Scientist: How does a small helical binder cover a surface where nonpolar side chains lie among exposed backbone groups and acidic loops? Burying a polar group costs it its water, so it generally needs a new partner. Our target is a PstS family phosphate ABC transporter substrate-binding protein from Iningainema tapete.

Target sequence: MLAKLNSRLFATAATVAALTIGISVAQPAEKASAQVGAGSSAAGNLYSGFGADYRPIGSGAGINEFRAGNVEFAGTDIPVATEAGEVLVPVAGLTIAAPINPGVGVSGLSQDQVCAIFRREITNYSEVGGPDLPITIVVRTDNSGTKFIVNQTCGATVDQPGDGVIGVPNTGGVISAVSSTPGAIGYTEDANLAGLPSATDARFIGPTYALVREGYESTAVGELLNRIFAEPGRVSELGYSPL

Starting 74-residue minibinder: MKKEEKERFKKYMKKQKIFLEAAKKRYSSLDPEDAEEYIERLAFFFFYAYIFKNEELGDLEDVKELLLEILKEE

Co-folded model of the target and the binder:
Amino acid sequence: MLAKLNSRLFATAATVAALTIGISVAQPAEKASAQVGAGSSAAGNLYSGFGADYRPIGSGAGINEFRAGNVEFAGTDIPVATEAGEVLVPVAGLTIAAPINPGVGVSGLSQDQVCAIFRREITNYSEVGGPDLPITIVVRTDNSGTKFIVNQTCGATVDQPGDGVIGVPNTGGVISAVSSTPGAIGYTEDANLAGLPSATDARFIGPTYALVREGYESTAVGELLNRIFAEPGRVSELGYSPL
Amino acid sequence: MKKEEKERFKKYMKKQKIFLEAAKKRYSSLDPEDAEEYIERLAFFFFYAYIFKNEELGDLEDVKELLLEILKEE
Repeated sequence: MLAKLNSRLFATAATVAALTIGISVAQPAEKASAQVGAGSSAAGNLYSGFGADYRPIGSGAGINEFRAGNVEFAGTDIPVATEAGEVLVPVAGLTIAAPINPGVGVSGLSQDQVCAIFRREITNYSEVGGPDLPITIVVRTDNSGTKFIVNQTCGATVDQPGDGVIGVPNTGGVISAVSSTPGAIGYTEDANLAGLPSATDARFIGPTYALVREGYESTAVGELLNRIFAEPGRVSELGYSPL
Repeated sequence: MKKEEKERFKKYMKKQKIFLEAAKKRYSSLDPEDAEEYIERLAFFFFYAYIFKNEELGDLEDVKELLLEILKEE
């Protein structure tokens, strides 16, 4: 049983990797230097998967880099107000999961239950049919797009470190804290789960955007966006919801 | 949706030319049930964009109807 599953997984991964490598060579990769972006770490694999030179430094930081003129576009999961000459383009959908420490053994929570957990209205897994174990929530302390999406669905969640609350500055911090802390649950994009289980089959869904300048359609950034919109299968393979 | 809000939405959509051309192709290629789900998903994403810029934007159904009008235009 396990050998057959492993064999299928390896064959599928090898086939996809070989085709992906071939597709990457066929892409206009020669335009990667003109497709320079920064921003949302949740969207990082989308842009780099389409050949952009992309720094996954967070939505807020990426917007700052773009407005400073250091990159040609910003990836942002936060639909910020545009300045004169800016355009905010929806690009793909993010699916935010609720990674949970494997030792908890809780799954199948409703989205309302997960929201109540992040609002600290539910503070012990026994309140949701799990063990008598205090819940530790892992929250983002940076200007996080994933936090923004969760808050759009759940309302204001707890986002300051404290009793039962671990603050982390990035996606890697969420994964590390959830993995190493008994009773921990956090939020992160599906593609970044790193093998952790999710407490729910539900997802927080929200768009990710490209912040660009007017006239982008005729530039290398416009070509990047054209390819993303034209290749919904590839967007899905990278772990995103195509628009 | 108020007339002013509708005009602001159309102006925003004019800046989405690349996205709109792709969305029109995809919408026209889907079976009716999948096309309905697609329109609802698109309206959700554009509704999020308007939450930040215009707190008086109508409900999701208004955005869905307007988006459907735009996507059906030749």

Colleague: Every binding verdict here comes from a computed assessment of a modelled structure, with nothing measured. The binder meets the target with two helices. Each design mutates the best binder so far, the reference, and is compared with it.

Scientist: What do F45N, F52G and K53N do in helix 2?

Colleague: The design ranks far lower. Binder F45 lies against target G93, I205, P207 and L243, while asparagine keeps only L243. Binder G52 loses target F148, and binder position 53 only grazes the target either way. Lost nonpolar burial is a likely cause, though the mutations aren't separated.

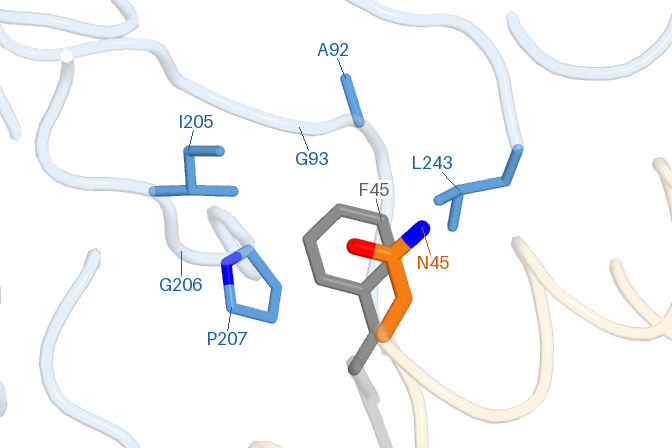
F45N near target G93, I205, P207 and L243, with the old side chain gray, the new one orange and target residues blue. Here and below, any dashes link polar atoms that lie close in one sampled model; the text counts only contacts that most of the models share.

Scientist: And K15R with A22G, in helix 1?

Colleague: The predicted effect is strongly negative. Binder K15 touches target V87, forms a salt bridge with target E214 and hydrogen-bonds through its backbone to target Y216. Binder A22 meets target F229. The mutant cannot be placed reliably, so contacts offer no explanation, though glycine may destabilize the helix.

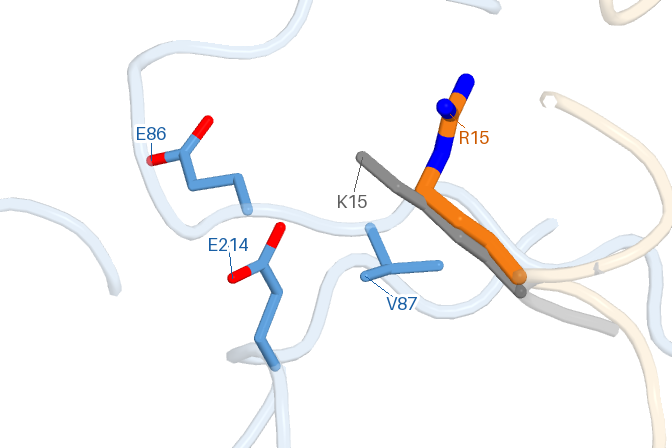
K15R near target V87 and E214, with the variant laid onto the reference pose.

Scientist: What about A22H and R41Y?

Colleague: This design is predicted to bind more tightly and becomes the reference. Histidine keeps target F229, adds A230 and hydrogen-bonds to N226. In helix 2, tyrosine retains arginine's hydrogen bond to the target's P242 backbone, adds one to the S241 backbone and rests on L243. Both rings combine packing with a polar group, which plausibly suits this mixed surface.

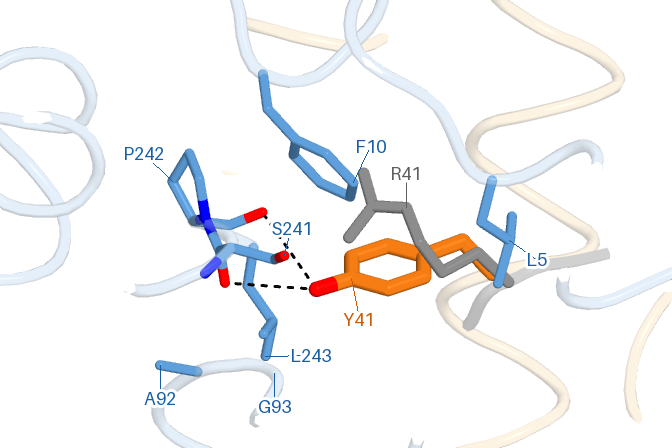
R41Y beside target S241, P242 and L243.

Scientist: How do I18W and F19V fare in helix 1?

Colleague: They are predicted to be very damaging. Tryptophan gains a hydrogen bond to target N226 but loses isoleucine's contact with G222. Valine keeps target F229 but no longer reaches L243. Binder H22 also loses target N226 and A230, so the bulky tryptophan may be displacing its neighbour.

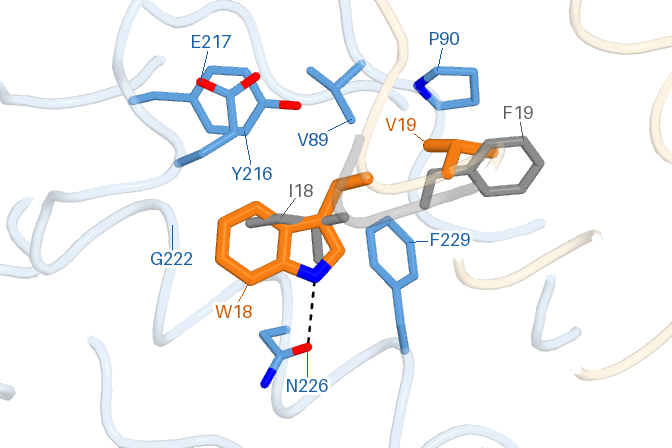
I18W and F19V among target E217, G222, N226 and F229.

Scientist: Suppose we take I18T, Y48R and K53Y?

Colleague: That ranks far lower. The smaller threonine loses target E217 and G222, and arginine only brushes target Q152, where tyrosine sits in the reference. Binder H22 again loses target N226 and A230. Binder Y53 gains packing along target P79 to A81 and a hydrogen bond to the P79 backbone, apparently too little to compensate.

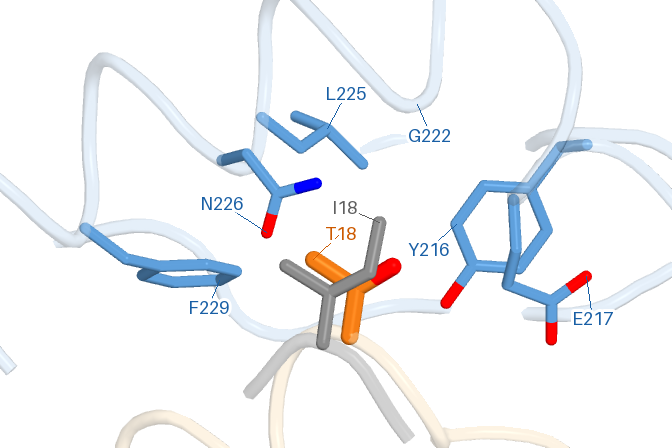
I18T facing target E217, G222, N226 and F229.

Scientist: What happens with K15L, E40I and Y41W?

Colleague: The design is predicted to bind much more weakly. No dependable arrangement emerges, so we can only infer why. Leucine cannot form lysine's salt bridge to target E214, and tryptophan lacks the tyrosine hydroxyl suited to the target backbone at S241 and P242. Binder E40 hardly meets the target in the reference.

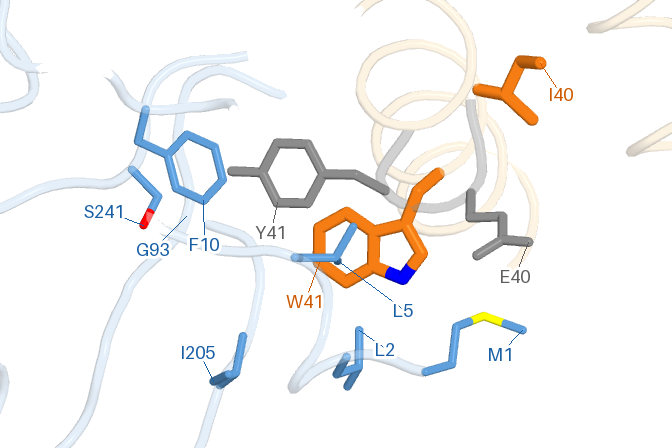
Y41W and E40I near target L5, G93 and S241, with the variant laid onto the reference pose.

Scientist: And K15Y with F52R?

Colleague: They are predicted to be tolerated, ranking about level, so the reference stays. Tyrosine replaces the salt bridge to target E214 with a hydrogen bond and packing, while keeping V87 and Y216. Arginine lies against target P79 and F148 as phenylalanine does. A positive charge at binder position 15 therefore seems dispensable.

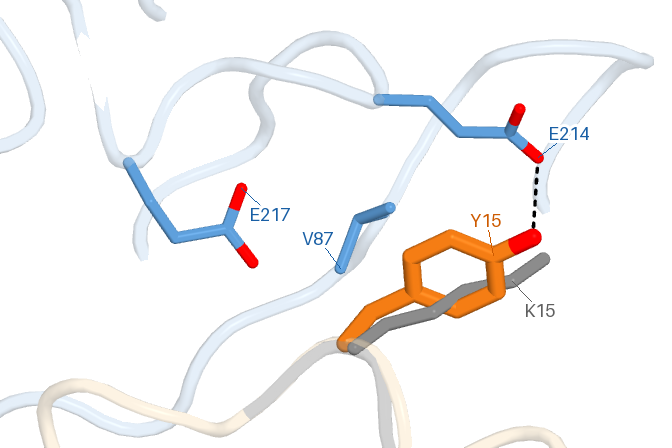
K15Y beside target V87, E214 and E217.

Scientist: What comes of F19Q and F45L?

Colleague: The predicted effect is negative. Glutamine keeps target F229 and L243, adds V89 and hydrogen-bonds to Y216. Leucine holds target P207 and L243 but gives up P90, A92, G93 and the hydrogen bond to Y209. This suggests that a broad ring covers that patch better, although burying glutamine could also carry a cost.

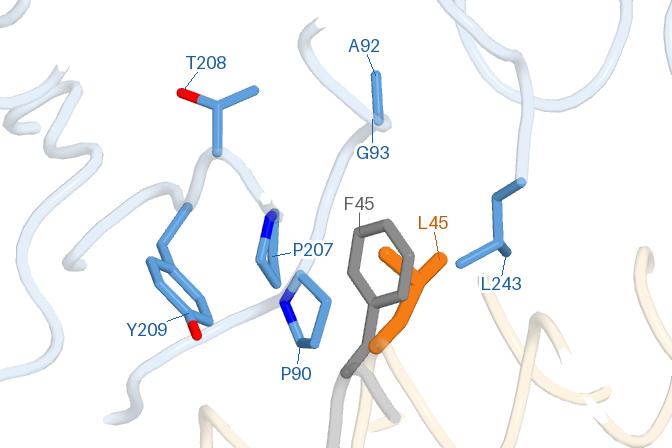
F45L among target P90, A92, G93, P207, Y209 and L243.

Scientist: How about L42I and F52Y in helix 2?

Colleague: The ranking is essentially unchanged, and neither is kept. Isoleucine loses leucine's contact with target L243, tyrosine preserves the packing against target P79 and F148, and binder Y48 gains a hydrogen bond to target Q152. These changes may be minor or may cancel.

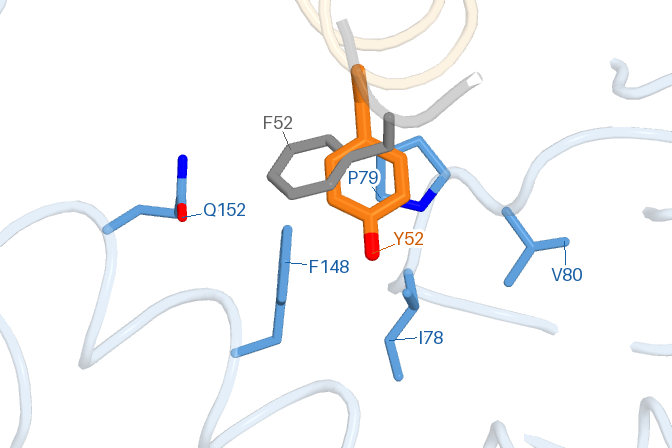
F52Y near target P79, F148 and Q152.

Scientist: What follows from H22W and Y41L?

Colleague: The design is predicted to bind more weakly. Tryptophan keeps histidine's contacts with target N226, F229 and A230. Leucine touches target L5 and L243 but cannot make tyrosine's hydrogen bonds to the S241 and P242 backbone, and binder L42 and F44 lose packing too. The loss probably centres on binder position 41.

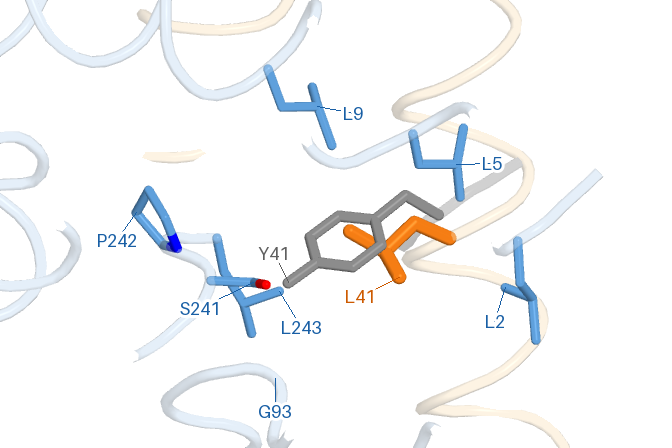
Y41L near target L5, S241, P242 and L243.

Scientist: What do F19L, D34E and K53N give?

Colleague: Together they are predicted to be advantageous, and this becomes the reference. Leucine keeps target F229 and L243 and adds P90. Where lysine only skims a target loop, asparagine settles against its A81 and T82, hydrogen-bonding to the V80 and T82 backbone and the T82 side chain. Binder position 34 makes no lasting contact either way. The short amide looks well matched to the loop, but no mutation can take sole credit.

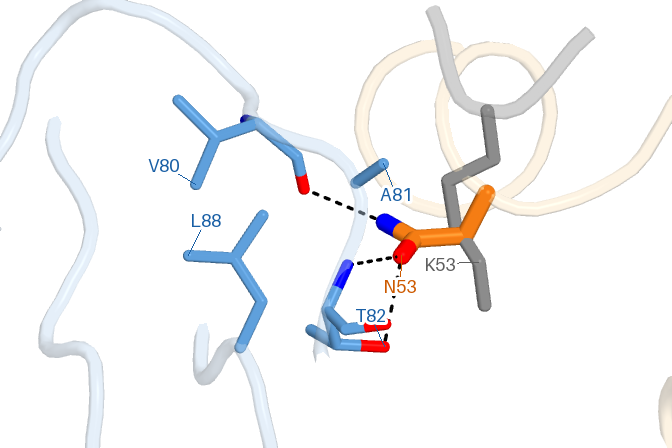
K53N beside target V80, A81 and T82.

Scientist: And K6R, Y50Q and F52G?

Colleague: The predicted effect is neutral, leaving the reference in place. Binder positions 6 and 50 have no stable target contact before or after. Glycine trades the ring's packing against target P79 and F148 for a backbone-to-backbone hydrogen bond with P79, while binder N53 loses some of its bonds. Since F52G is tolerated here, F45N becomes the likelier culprit in the first design, though the backgrounds differ.

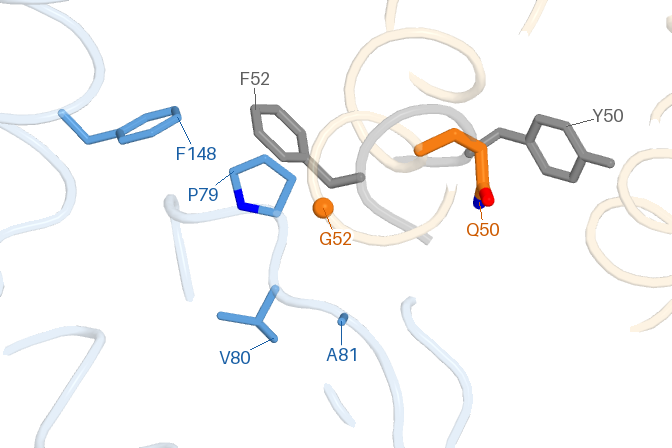
F52G and Y50Q with target P79, V80, A81 and F148.

Scientist: What about R26F and Y48F?

Colleague: That design ranks lower. Binder R26, in helix 1, touches target L243 and hydrogen-bonds to its backbone. Phenylalanine cannot make that bond and meets target L9 instead. Binder position 48 goes from glancing contacts to packing against target P79, so the lost arginine interaction seems the more plausible cause.

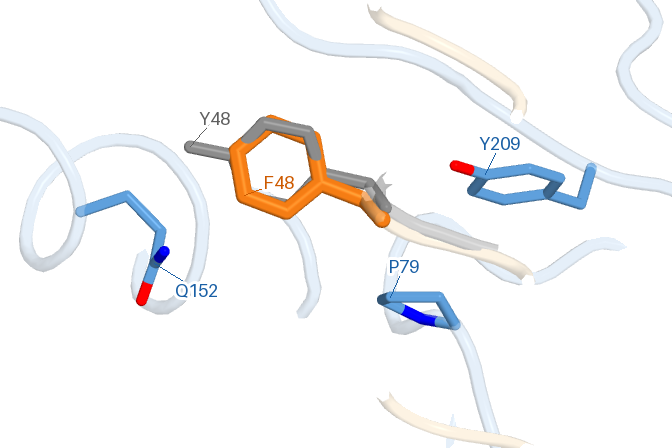
Y48F near target P79, Q152 and Y209, with the old binder laid onto the new pose.

Scientist: How do Q16N, F45Y and A49L compare?

Colleague: They rank about the same and aren't carried forward. Asparagine preserves glutamine's hydrogen bond to the target L88 backbone and its contact with V89. Tyrosine keeps most of phenylalanine's contacts, consistent with a preference for a ring. Leucine reaches target L88 and P90, but alanine's backbone bond to target Y209 is gone. Elsewhere, binder K17 gains a salt bridge to target E217 while binder Y12 and N53 lose hydrogen bonds, so gains and losses may balance.

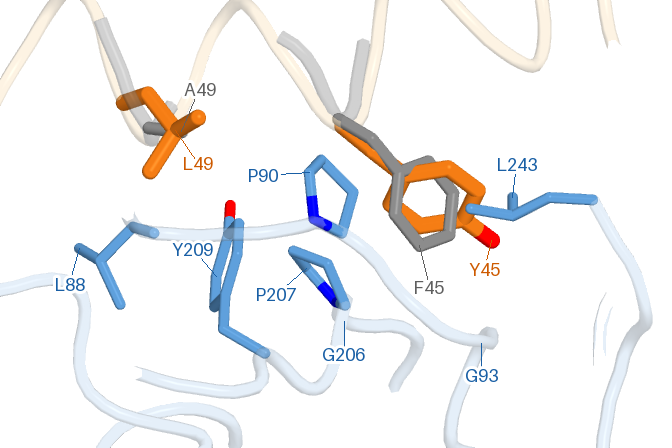
F45Y and A49L among target L88, P90, P207, Y209 and L243.

Scientist: And H22A, Y41M and N53P?

Colleague: Much weaker binding is predicted. Alanine keeps only target F229, methionine only target L243, and proline lies along target P79 to A81. All three positions lose their hydrogen bonds to the target, which suggests that nonpolar contact alone is a poor substitute. Proline may also distort helix 2.

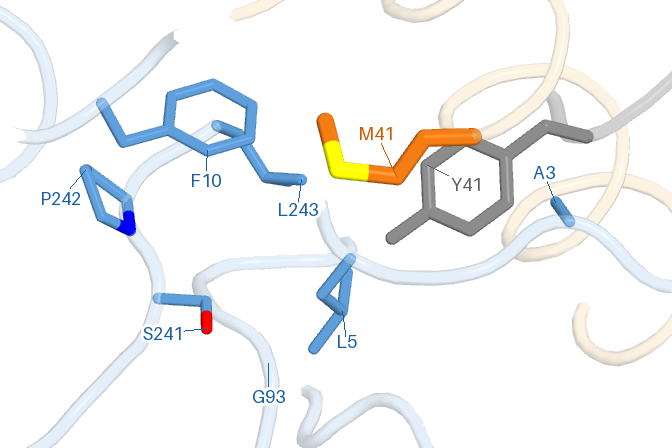
Y41M near target S241, P242 and L243.

Scientist: Which design is best overall?

Colleague: The one carrying F19L, A22H, D34E, R41Y and K53N. It ranks far higher than the start, with a confidently predicted interface.

Final sequence: MKKEEKERFKKYMKKQKILLEHAKKRYSSLDPEEAEEYIEYLAFFFFYAYIFNNEELGDLEDVKELLLEILKEE

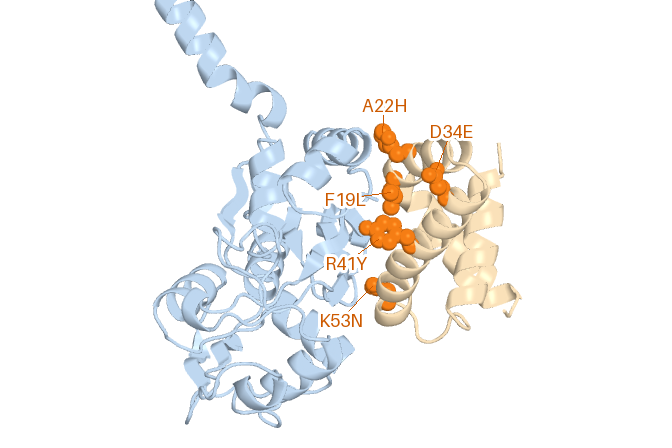
The final complex, with the target pale blue, the binder pale orange and side chains that differ from the start as orange spheres.

Scientist: So what does this target want from a binder?

Colleague: The predictions favor a nonpolar centre: an aromatic ring at binder position 45 over target P90, G93, P207 and L243, with isoleucine at binder position 18 and leucine at 19 against target F229. Around it they favor side chains that both pack and hydrogen-bond: binder H22 with target N226, binder Y41 and R26 with the target backbone from S241 to L243, and binder N53 with the target loop from V80 to T82. Binder position 15 can engage target E214 with lysine or tyrosine, and binder position 52 accepts varied residues.

They disfavor designs that shrink binder residue 45, put tryptophan or threonine at 18, or strip away the surrounding hydrogen bonds. Because the mutations come in groups, each single-position preference remains an inference.